User: The target is the MEKHLA domain-containing protein from Bacteria, and a 93-residue minibinder is the starting design and first running best.
Target sequence: MPCVDAAWIRRLLDSHAMWLKQELIDRSGSIEAQSERLFLAPFVVASHLDSADPIFNYGNRQALDLWEMSWEGFTATPSRLTAEPALRGERARMLRQVTSRGYVADYRGVRISGTGRRFLVQHATVWNVLDEDGSRLGQAVAFSDWTPLAPLP
Starting binder sequence: PDYSSLSDGELEALLRATYAEATAEFRATARRAARRSRLGGRGRRRQRARIFARVRVGLQLLVQEIYDTLTDAQKEFADDLIDELHERFEALQ

Predicted structure:
């Protein structure tokens, strides 16, 4: 399991609970136990910090497996480049909505793995990750519903 | 509350009022804090930013509560309006 910033994990989880009114995972135990539980969760979680072209700063085991990337590769990848090129405008629109409303719970989009495999993500929750004072630090996504797609011709 | 029966005009008025109340809350809270502050200039700027962030979160929760009750047609009407109002709200900071 990669070494990840405990403060970030706490903020990601606290923000999810604040926006969605539901815990993403069981919050019992230390932050280290919760970090392990999130990493090993049976659904995808990924996040990035705010910037003009955000780069992933976290992906759990399911995310790394789905995107077919190592931790080092994933956390060097701009999130935009994992969206199908023709649909990158739709991703940008979703991110604006998350910025204005704090979260969306019904994102659907086609993503591309590190080896070029296409997959459709459905029913994804995207939320703003906040610090303790409510300042926006980045965004996170969680989903368990995806379907492999045929290669493009 | 369920806002799905509002006309577009009523929904616009509700959203504009929601943002106006958040703006007023921010200004009033920031003014009171500045009058009572013993902080230097940098400390006052940080305090103002914390106040703004907390008002922003409360505003976003209210807007989301409204949005979650809307029909698909109302959401189409409201999306650009919310983005515009939120951008103006962010400019206060």
């Amino acid at each position: 399991m990669p070494c990840v910033d405990a403060a970030w994990i706490r903020r990601l989880l606290d923000s999810h609970a604040m926006w969605l009114k539901q815990e993403l995972i069981d919050r019992s135990g230390s932050i280290e136990a919760q970090s392990e539980r999130l990493f090993l969760a049976p659904f995808v979680v990924a996040s990035h910090l705010d910037s003009a072209d955000p780069i992933f700063n976290y992906g759990n085991r399911q995310a790394l497996d789905l995107w077919e990337m190592s931790w080092e590769g994933f956390t060097a990848t701009p999130s935009r480049l994992t969206a199908e090129p023709a649909l990158r405008g739709e991703r940008a629109r979703m991110l604006r909505q998350v910025t204005s409303r704090g979260y969306v719970a019904d994102y659907r989009g086609v993503r591309i793995s590190g080896t070029g495999r296409r997959f459709l993500v459905q029913h994804a929750t995207v939320w703003n990750v906040l610090d303790e004072d409510g300042s926006r630090l980045g965004q996170a996504v969680a989903f368990s519903d995806w379907t492999p797609l045929a290669p493009l011709p | 509350p369920d806002y799905s029966s509002l006309s577009d005009g009523e929904l616009e008025a509700l959203l504009r009022a929601t943002y106006a109340e958040a703006t007023a809350e921010f200004r009033a809270t920031a003014r009171r804090a500045a009058r009572r502050s013993r902080l230097g200039g940098r400390g006052r700027r940080r305090q103002r930013a914390r106040i703004f962030a907390r008002v922003r979160v409360g505003l976003q929760l209210l807007v989301q509560e409204i949005y979650d009750t809307l029909t698909d047609a109302q959401k189409e009407f409201a999306d650009d309006l919310i983005d515009e109002l939120h951008e103006r709200f962010e400019a206060l900071q």
Every structure and every binding verdict discussed here is computed from a modeled interface, not measured. Take Arg56Tyr + Glu90Tyr first. In the model, binder Arg56, on helix 2, only grazes target Gly134, and binder Glu90, on helix 3, has no steady target contact. Verdict on this pair?

Expert: Detrimental, by a large predicted margin, so the starting design remains the running best. The model finds no placement of this variant that it trusts, so there are no new contacts to read. One possible reason is that a bulky Tyr56 crowds the loop around target Gly134, but Tyr90 could share the blame.

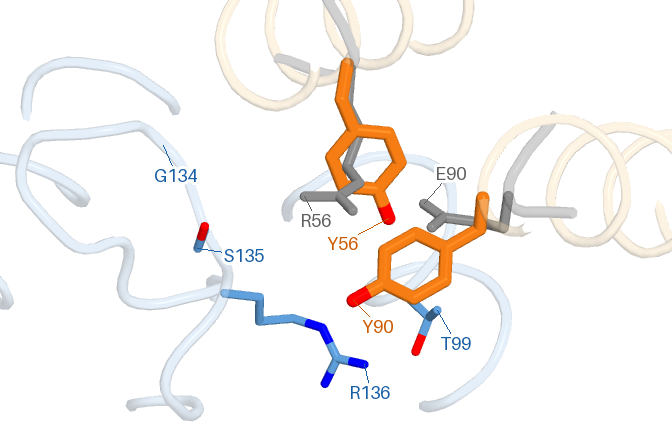
Binder mutations Arg56Tyr and Glu90Tyr near target Thr99, Gly134, Ser135 and Arg136, with the old side chains gray, the new ones orange and the target's residues blue. Only one of the repeated predictions is pictured each time, with dashes for its possible hydrogen bonds; the discussion ignores those that don't recur across predictions.

User: Next is Tyr19Leu + Val57Tyr. Binder Tyr19, on helix 1, brushes target Ser100, while binder Val57, on helix 2, packs against target Met18 and Gly134. Does the pair weaken the interaction between the binder and the target?

Expert: Yes, the model predicts a much weaker interaction, and the running best is unchanged. Again there is no reliable pose. Val57 fills a small space between a methionine and a glycine, so the much larger tyrosine may not fit there. That is an inference, and the loss of Tyr19 is not ruled out.

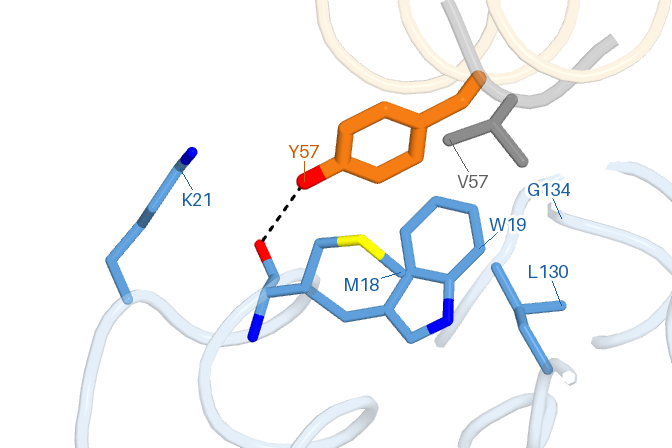
Binder mutation Val57Tyr beside target Met18, Trp19, Lys21, Leu130 and Gly134.

User: Now helix 3, with Asp79Ala + Asp83Arg. Binder Asp79 forms a salt bridge with target Arg93, and binder Asp83 hydrogen-bonds to target Ser100. Does this double substitution tend to improve or spoil binding to the target?

Expert: It tends to spoil it, and the predicted drop is large. The running best stays as it was, and the variant's own pose is too uncertain to describe. The likely problem is charge: this stretch of the target carries Arg93 and Arg96, and the variant removes one acid and turns another into a base. The pair doesn't show which change costs more.

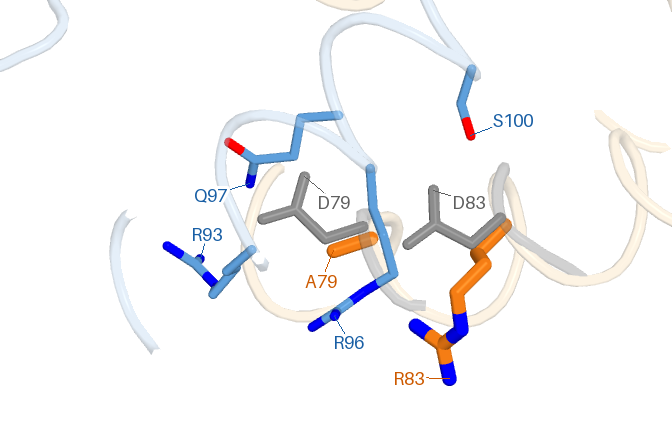
Binder mutations Asp83Arg and Asp79Ala, laid onto the earlier design's pose, near target Arg93, Arg96, Gln97 and Ser100.

User: Compare the Tyr67His + Glu90Gln variant with the running best. Binder Tyr67, on helix 2, packs on target Arg101, and binder Glu90 still has no steady partner. Which binds the target more tightly?

Expert: The Tyr67His + Glu90Gln variant, according to the prediction, and it becomes the running best. His67 still packs on target Arg101 and now hydrogen-bonds to it as well, while Gln90 makes no steady contact. Nearby, binder Arg56 gains a hydrogen bond to the backbone of target Gly134, and binder Arg54 loses its salt bridge with target Asp133. The new polar contact at Arg101 may help, but the mutations came together, so neither can claim the gain.

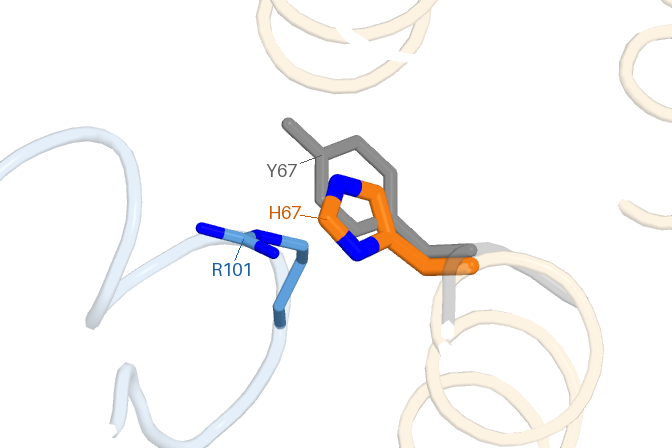
Binder mutation Tyr67His beside target Arg101.

User: With His67 and Gln90 in place, consider Gln60Val + Gln64Trp on helix 2. Binder Gln60 packs on target Trp19 and Arg101 and hydrogen-bonds to the backbone of Thr99; binder Gln64 packs on target Tyr103. Is this a worse binder than the running best?

Expert: Yes, it is predicted to bind far worse, and the running best holds. No dependable pose comes out. Valine cannot make the side-chain hydrogen bond that Gln60 offers the target backbone, which is a plausible part of the loss. Trp64 is also much bulkier than glutamine, and the two effects can't be separated.

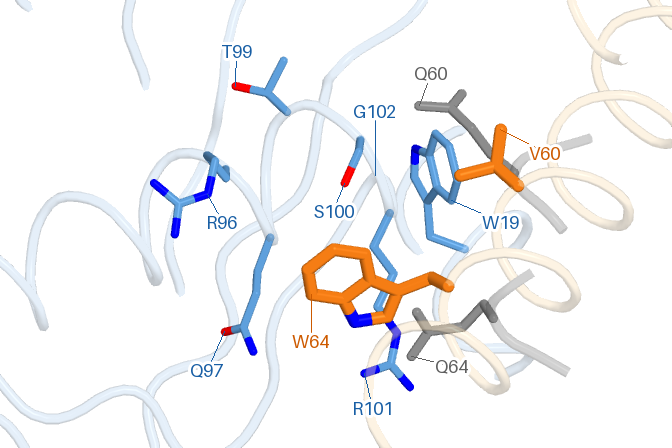
Binder mutations Gln60Val and Gln64Trp near target Trp19, Arg96, Gln97, Thr99, Ser100, Arg101 and Gly102.

User: A single mutation now, Ala53Glu. Binder Ala53, on helix 2, packs on target Gly134. Verdict?

Expert: Detrimental, with a large predicted loss, so Ala53 stays. The model cannot place the variant with confidence. Since nothing else changed, the loss belongs to this position. Glutamate is larger than alanine and brings a negative charge close to target Asp133, so crowding, repulsion or both may be at work.

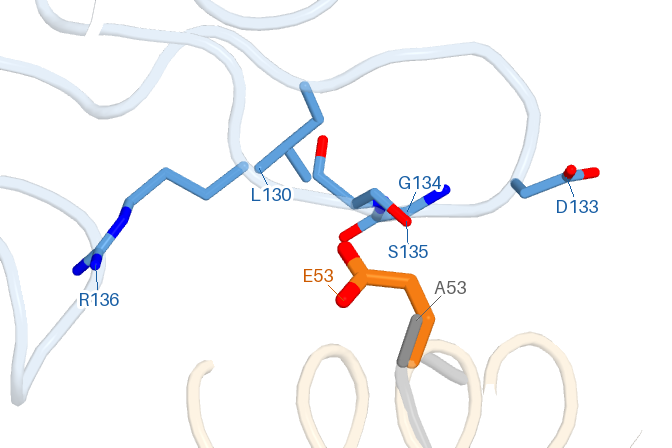
Binder mutation Ala53Glu, laid onto the earlier design's pose, near target Leu130, Asp133, Gly134, Ser135 and Arg136.

User: Back on helix 3, take Asp83Lys + Glu87Lys. Binder Asp83 hydrogen-bonds to target Ser100, and binder Glu87 has no steady target contact. Does this weaken the interaction?

Expert: Yes, the predicted interaction is much weaker, and the running best is kept. There is no trustworthy pose here either. Two acids have become two bases on a helix that faces target Arg93 and Arg96, so charge repulsion is the likely reason. How much each lysine contributes is unknown.

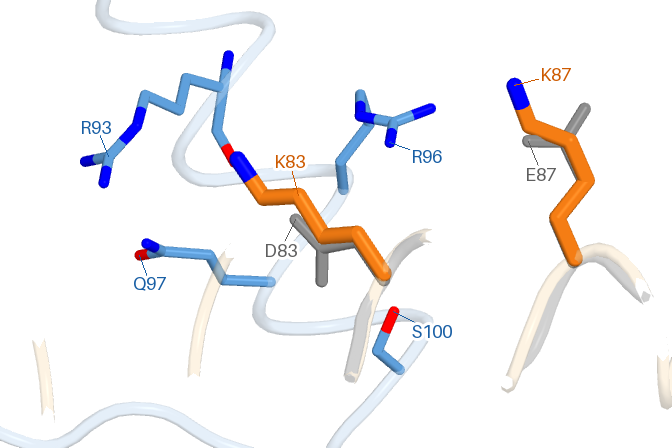
Binder mutations Asp83Lys and Glu87Lys, laid onto the earlier design's pose, near target Arg93, Arg96, Gln97 and Ser100.

User: What about Arg54His + Asp83Asn? In the running best, binder Arg54, on helix 2, only skims target Asp133, and Asp83 keeps its hydrogen bond to target Ser100. Does the pair tend to improve or spoil binding?

Expert: It tends to spoil it, again by a wide predicted margin. The running best does not change, and the variant yields no firm pose. Asparagine is close to aspartate in size but has no charge, so the loss may reflect the missing negative charge near the target's arginines. His54 could also contribute.

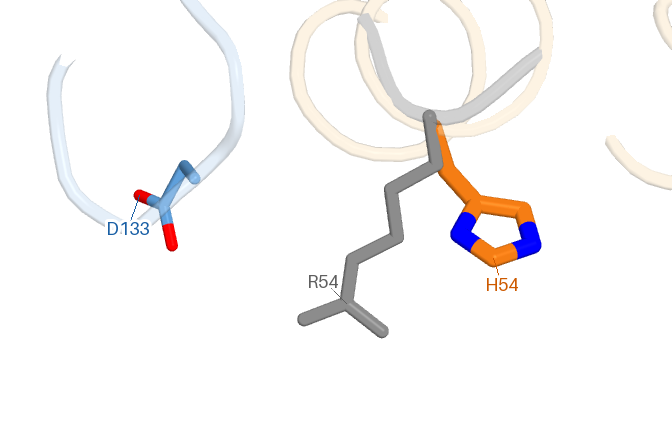
Binder mutation Arg54His, laid onto the earlier design's pose, beside target Asp133.

User: Compare the Asp83Glu + His86Val variant with the running best. Asp83 has the contact already described, and binder His86, one helical turn further along helix 3, packs on target Ser100. Which binds more tightly?

Expert: The running best does, and the predicted gap is large. This time there is a pose. Glu83 packs on target Arg96 and forms a salt bridge with it, Val86 still packs on Ser100, and binder Gln60 also reaches Ser100, while binder Leu61 loses its packing on target Met18. Those contacts don't plainly account for so large a drop. One possibility is that nonpolar Val86 suits this polar patch less well than histidine, but the pair alone cannot show it.

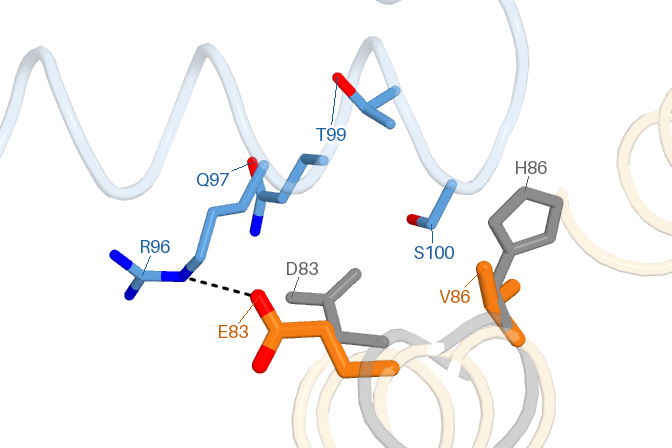
Binder mutations Asp83Glu and His86Val near target Arg96, Gln97, Thr99 and Ser100.

User: Next is His67Arg + Ile82Asn. Binder His67 packs on and hydrogen-bonds to target Arg101; binder Ile82, on helix 3, just touches target Ser100 and Arg101. Is this a worse binder than the running best?

Expert: No, it is predicted to bind better, and it becomes the running best. Arg67 still packs on target Arg101, although the two like charges now sit close together. Asn82 touches the target as lightly as Ile82 did, and binder Gln60 gains a hydrogen bond to the backbone of Ser100. The contacts don't explain the gain well, and the credit can't be divided between the two mutations.

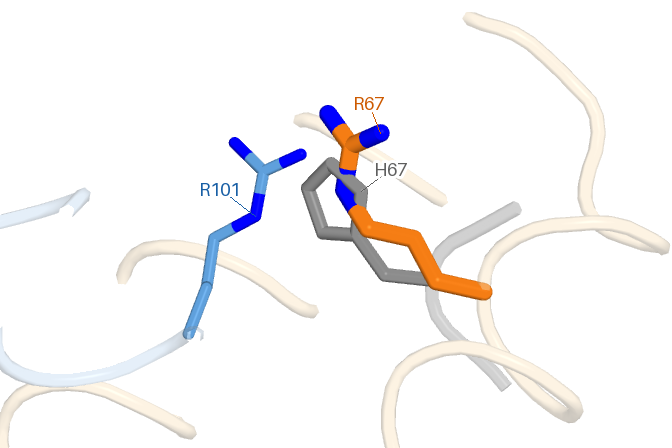
Binder mutation His67Arg beside target Arg101.

User: With Arg67 and Asn82 carried forward, try His86Ser alone. Binder His86 packs on target Ser100. Verdict?

Expert: Detrimental: the predicted loss is plain, though not among the largest, and His86 is retained. Ser86 still packs on target Ser100, and binder Val57 picks up packing on Gly134. The likely reason is size, since serine offers much less surface than histidine.

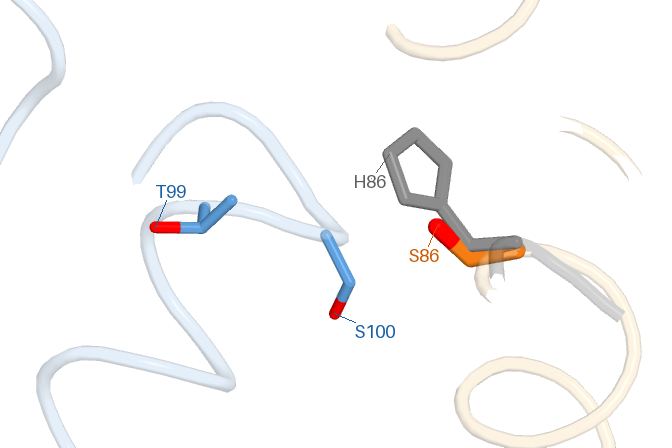
Binder mutation His86Ser beside target Thr99 and Ser100.

User: Then Ala53Ile + Arg54Leu, both on helix 2. Binder Ala53 packs on target Gly134, and Arg54 lightly touches target Asp133. Does this weaken the interaction?

Expert: Yes, the model expects a much weaker interaction, and the running best stands. The binder also settles differently on the target: Ile53 packs on target Gly114 and Thr115, and Leu54 on Met69, Thr82 and Ile112. Two larger or greasier side chains may favor that other surface over the original one, though which of them drives the shift is unclear.

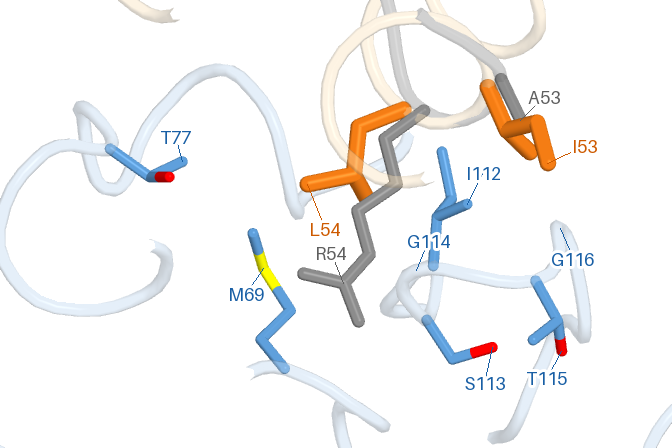
Binder mutations Arg54Leu and Ala53Ile, with the old binder laid onto the new pose, near target Met69, Thr77, Ile112, Ser113, Gly114, Thr115 and Gly116.

User: Now Asp83Glu by itself, with His86 left in place. Asp83 hydrogen-bonds to target Ser100. Does the substitution tend to improve or spoil binding?

Expert: It tends to improve it, on this prediction, and Glu83 joins the running best. Glu83 packs on target Arg96, forms a salt bridge with it and hydrogen-bonds to Gln97. The backbone of binder Asp79 also hydrogen-bonds to Gln97, and His86 now packs on Thr99. The longer acid probably helps by engaging Arg96 while keeping its negative charge. This also points toward Val86 as the trouble in the earlier pair, though residues 67 and 82 were different then.

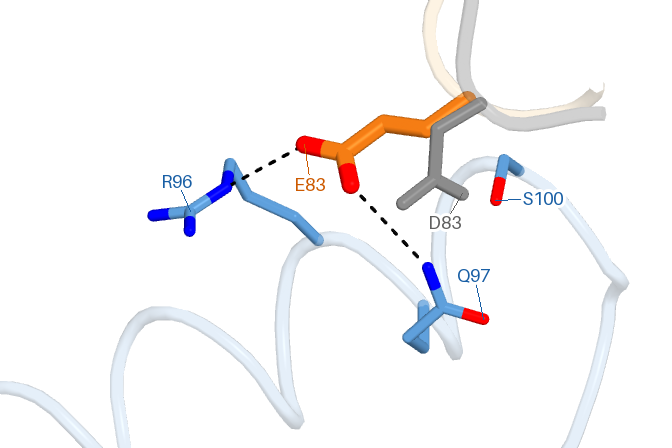
Binder mutation Asp83Glu beside target Arg96, Gln97 and Ser100.

User: Compare the Arg67Gln variant with the running best. Binder Arg67 packs on target Arg101 despite the like charge. Which binds more tightly?

Expert: The running best, by a large predicted margin, so Arg67 stays. Gln67 hydrogen-bonds to target Arg101 and removes the like charge, which looks favorable on its own. Elsewhere, though, Glu83 loses its packing on Arg96 and its hydrogen bond to Gln97, and Asp79 loses its backbone hydrogen bond to Gln97. Those losses on helix 3 may outweigh the local gain.

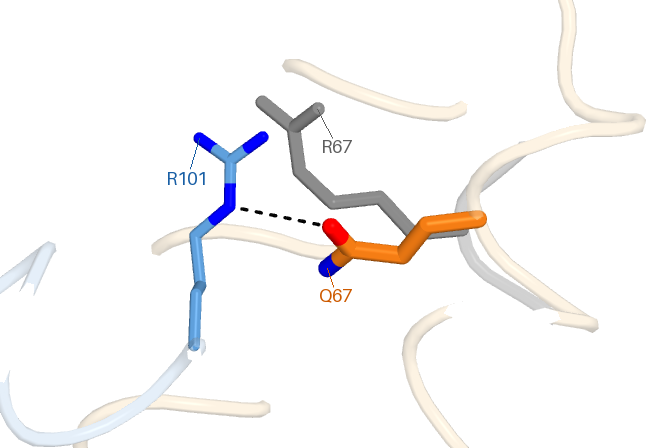
Binder mutation Arg67Gln beside target Arg101.

User: Consider Ala53Thr + Arg56Asp on helix 2. Ala53 packs on target Gly134, and Arg56 hydrogen-bonds to that glycine's backbone. Is this a worse binder than the running best?

Expert: Yes, it is predicted to bind far worse, and the running best is unchanged. The model gives no pose worth reading. Arg56Asp swaps a positive charge for a negative one near target Asp133, which may repel, and Thr53 adds bulk beside Gly134. The two are not separated.

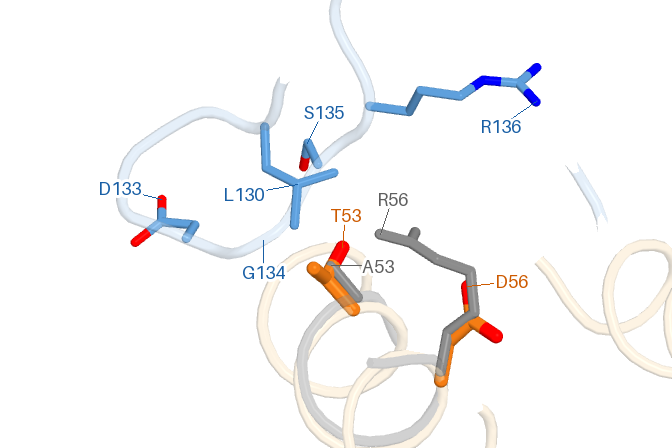
Binder mutations Ala53Thr and Arg56Asp, laid onto the earlier design's pose, near target Leu130, Asp133, Gly134, Ser135 and Arg136.

User: Which design is the best overall, then?

Expert: The last running best, which differs from the start by Tyr67Arg, Ile82Asn, Asp83Glu and Glu90Gln. It is predicted to bind far better than the starting design, with a confidently modeled interface.
Final binder sequence: PDYSSLSDGELEALLRATYAEATAEFRATARRAARRSRLGGRGRRRQRARIFARVRVGLQLLVQEIRDTLTDAQKEFADDLNEELHERFQALQ

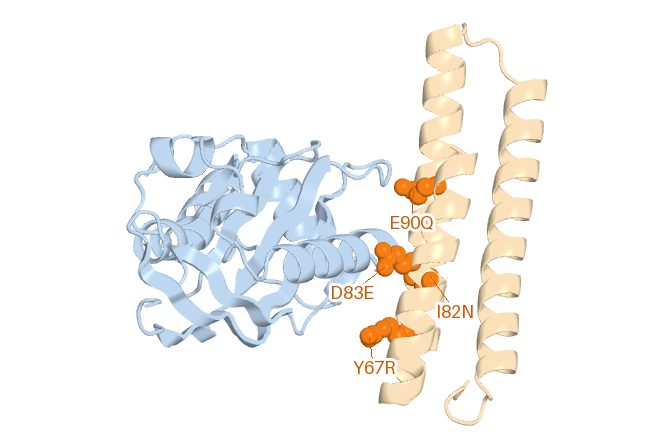
The whole final complex, with the target pale blue, the binder pale orange and the side chains that differ from the start shown as orange spheres.

User: So what does this target want from a binder?

Expert: The predictions favor two helices with different jobs. On helix 2, position 53 wants a small side chain against target Gly134: Glu fails there alone, and Ile and Thr fail in pairs. Val57 and Leu61 supply modest nonpolar packing around target Met18 and Trp19, and Tyr at 57 fares badly, though in a pair. Gln60 suits the exposed backbone at Thr99 and Ser100. Arg50 packs on target Asp133 and Arg56 bonds to the backbone of Gly134, so an added acid is a poor prospect here.

Position 67 favors Arg in the final setting, where Gln is much worse, even though the contact with target Arg101 looks unfavorable on paper. Judge such a change by the whole interface, not by one contact.

Helix 3 should stay acidic toward the target's arginines. In the final model Asp79 pairs with Arg101, Asp80 with Arg93 and Glu83 with Arg96. At 83, Glu beats Asp when tested alone, while Arg, Lys and Asn all appear in failed pairs. Position 86 favors His, which packs on Thr99 and Ser100 and bonds to the Thr99 backbone; Ser is worse alone, and Val is suspect. Above all, avoid bulk beside Gly134 and positive charge at position 83.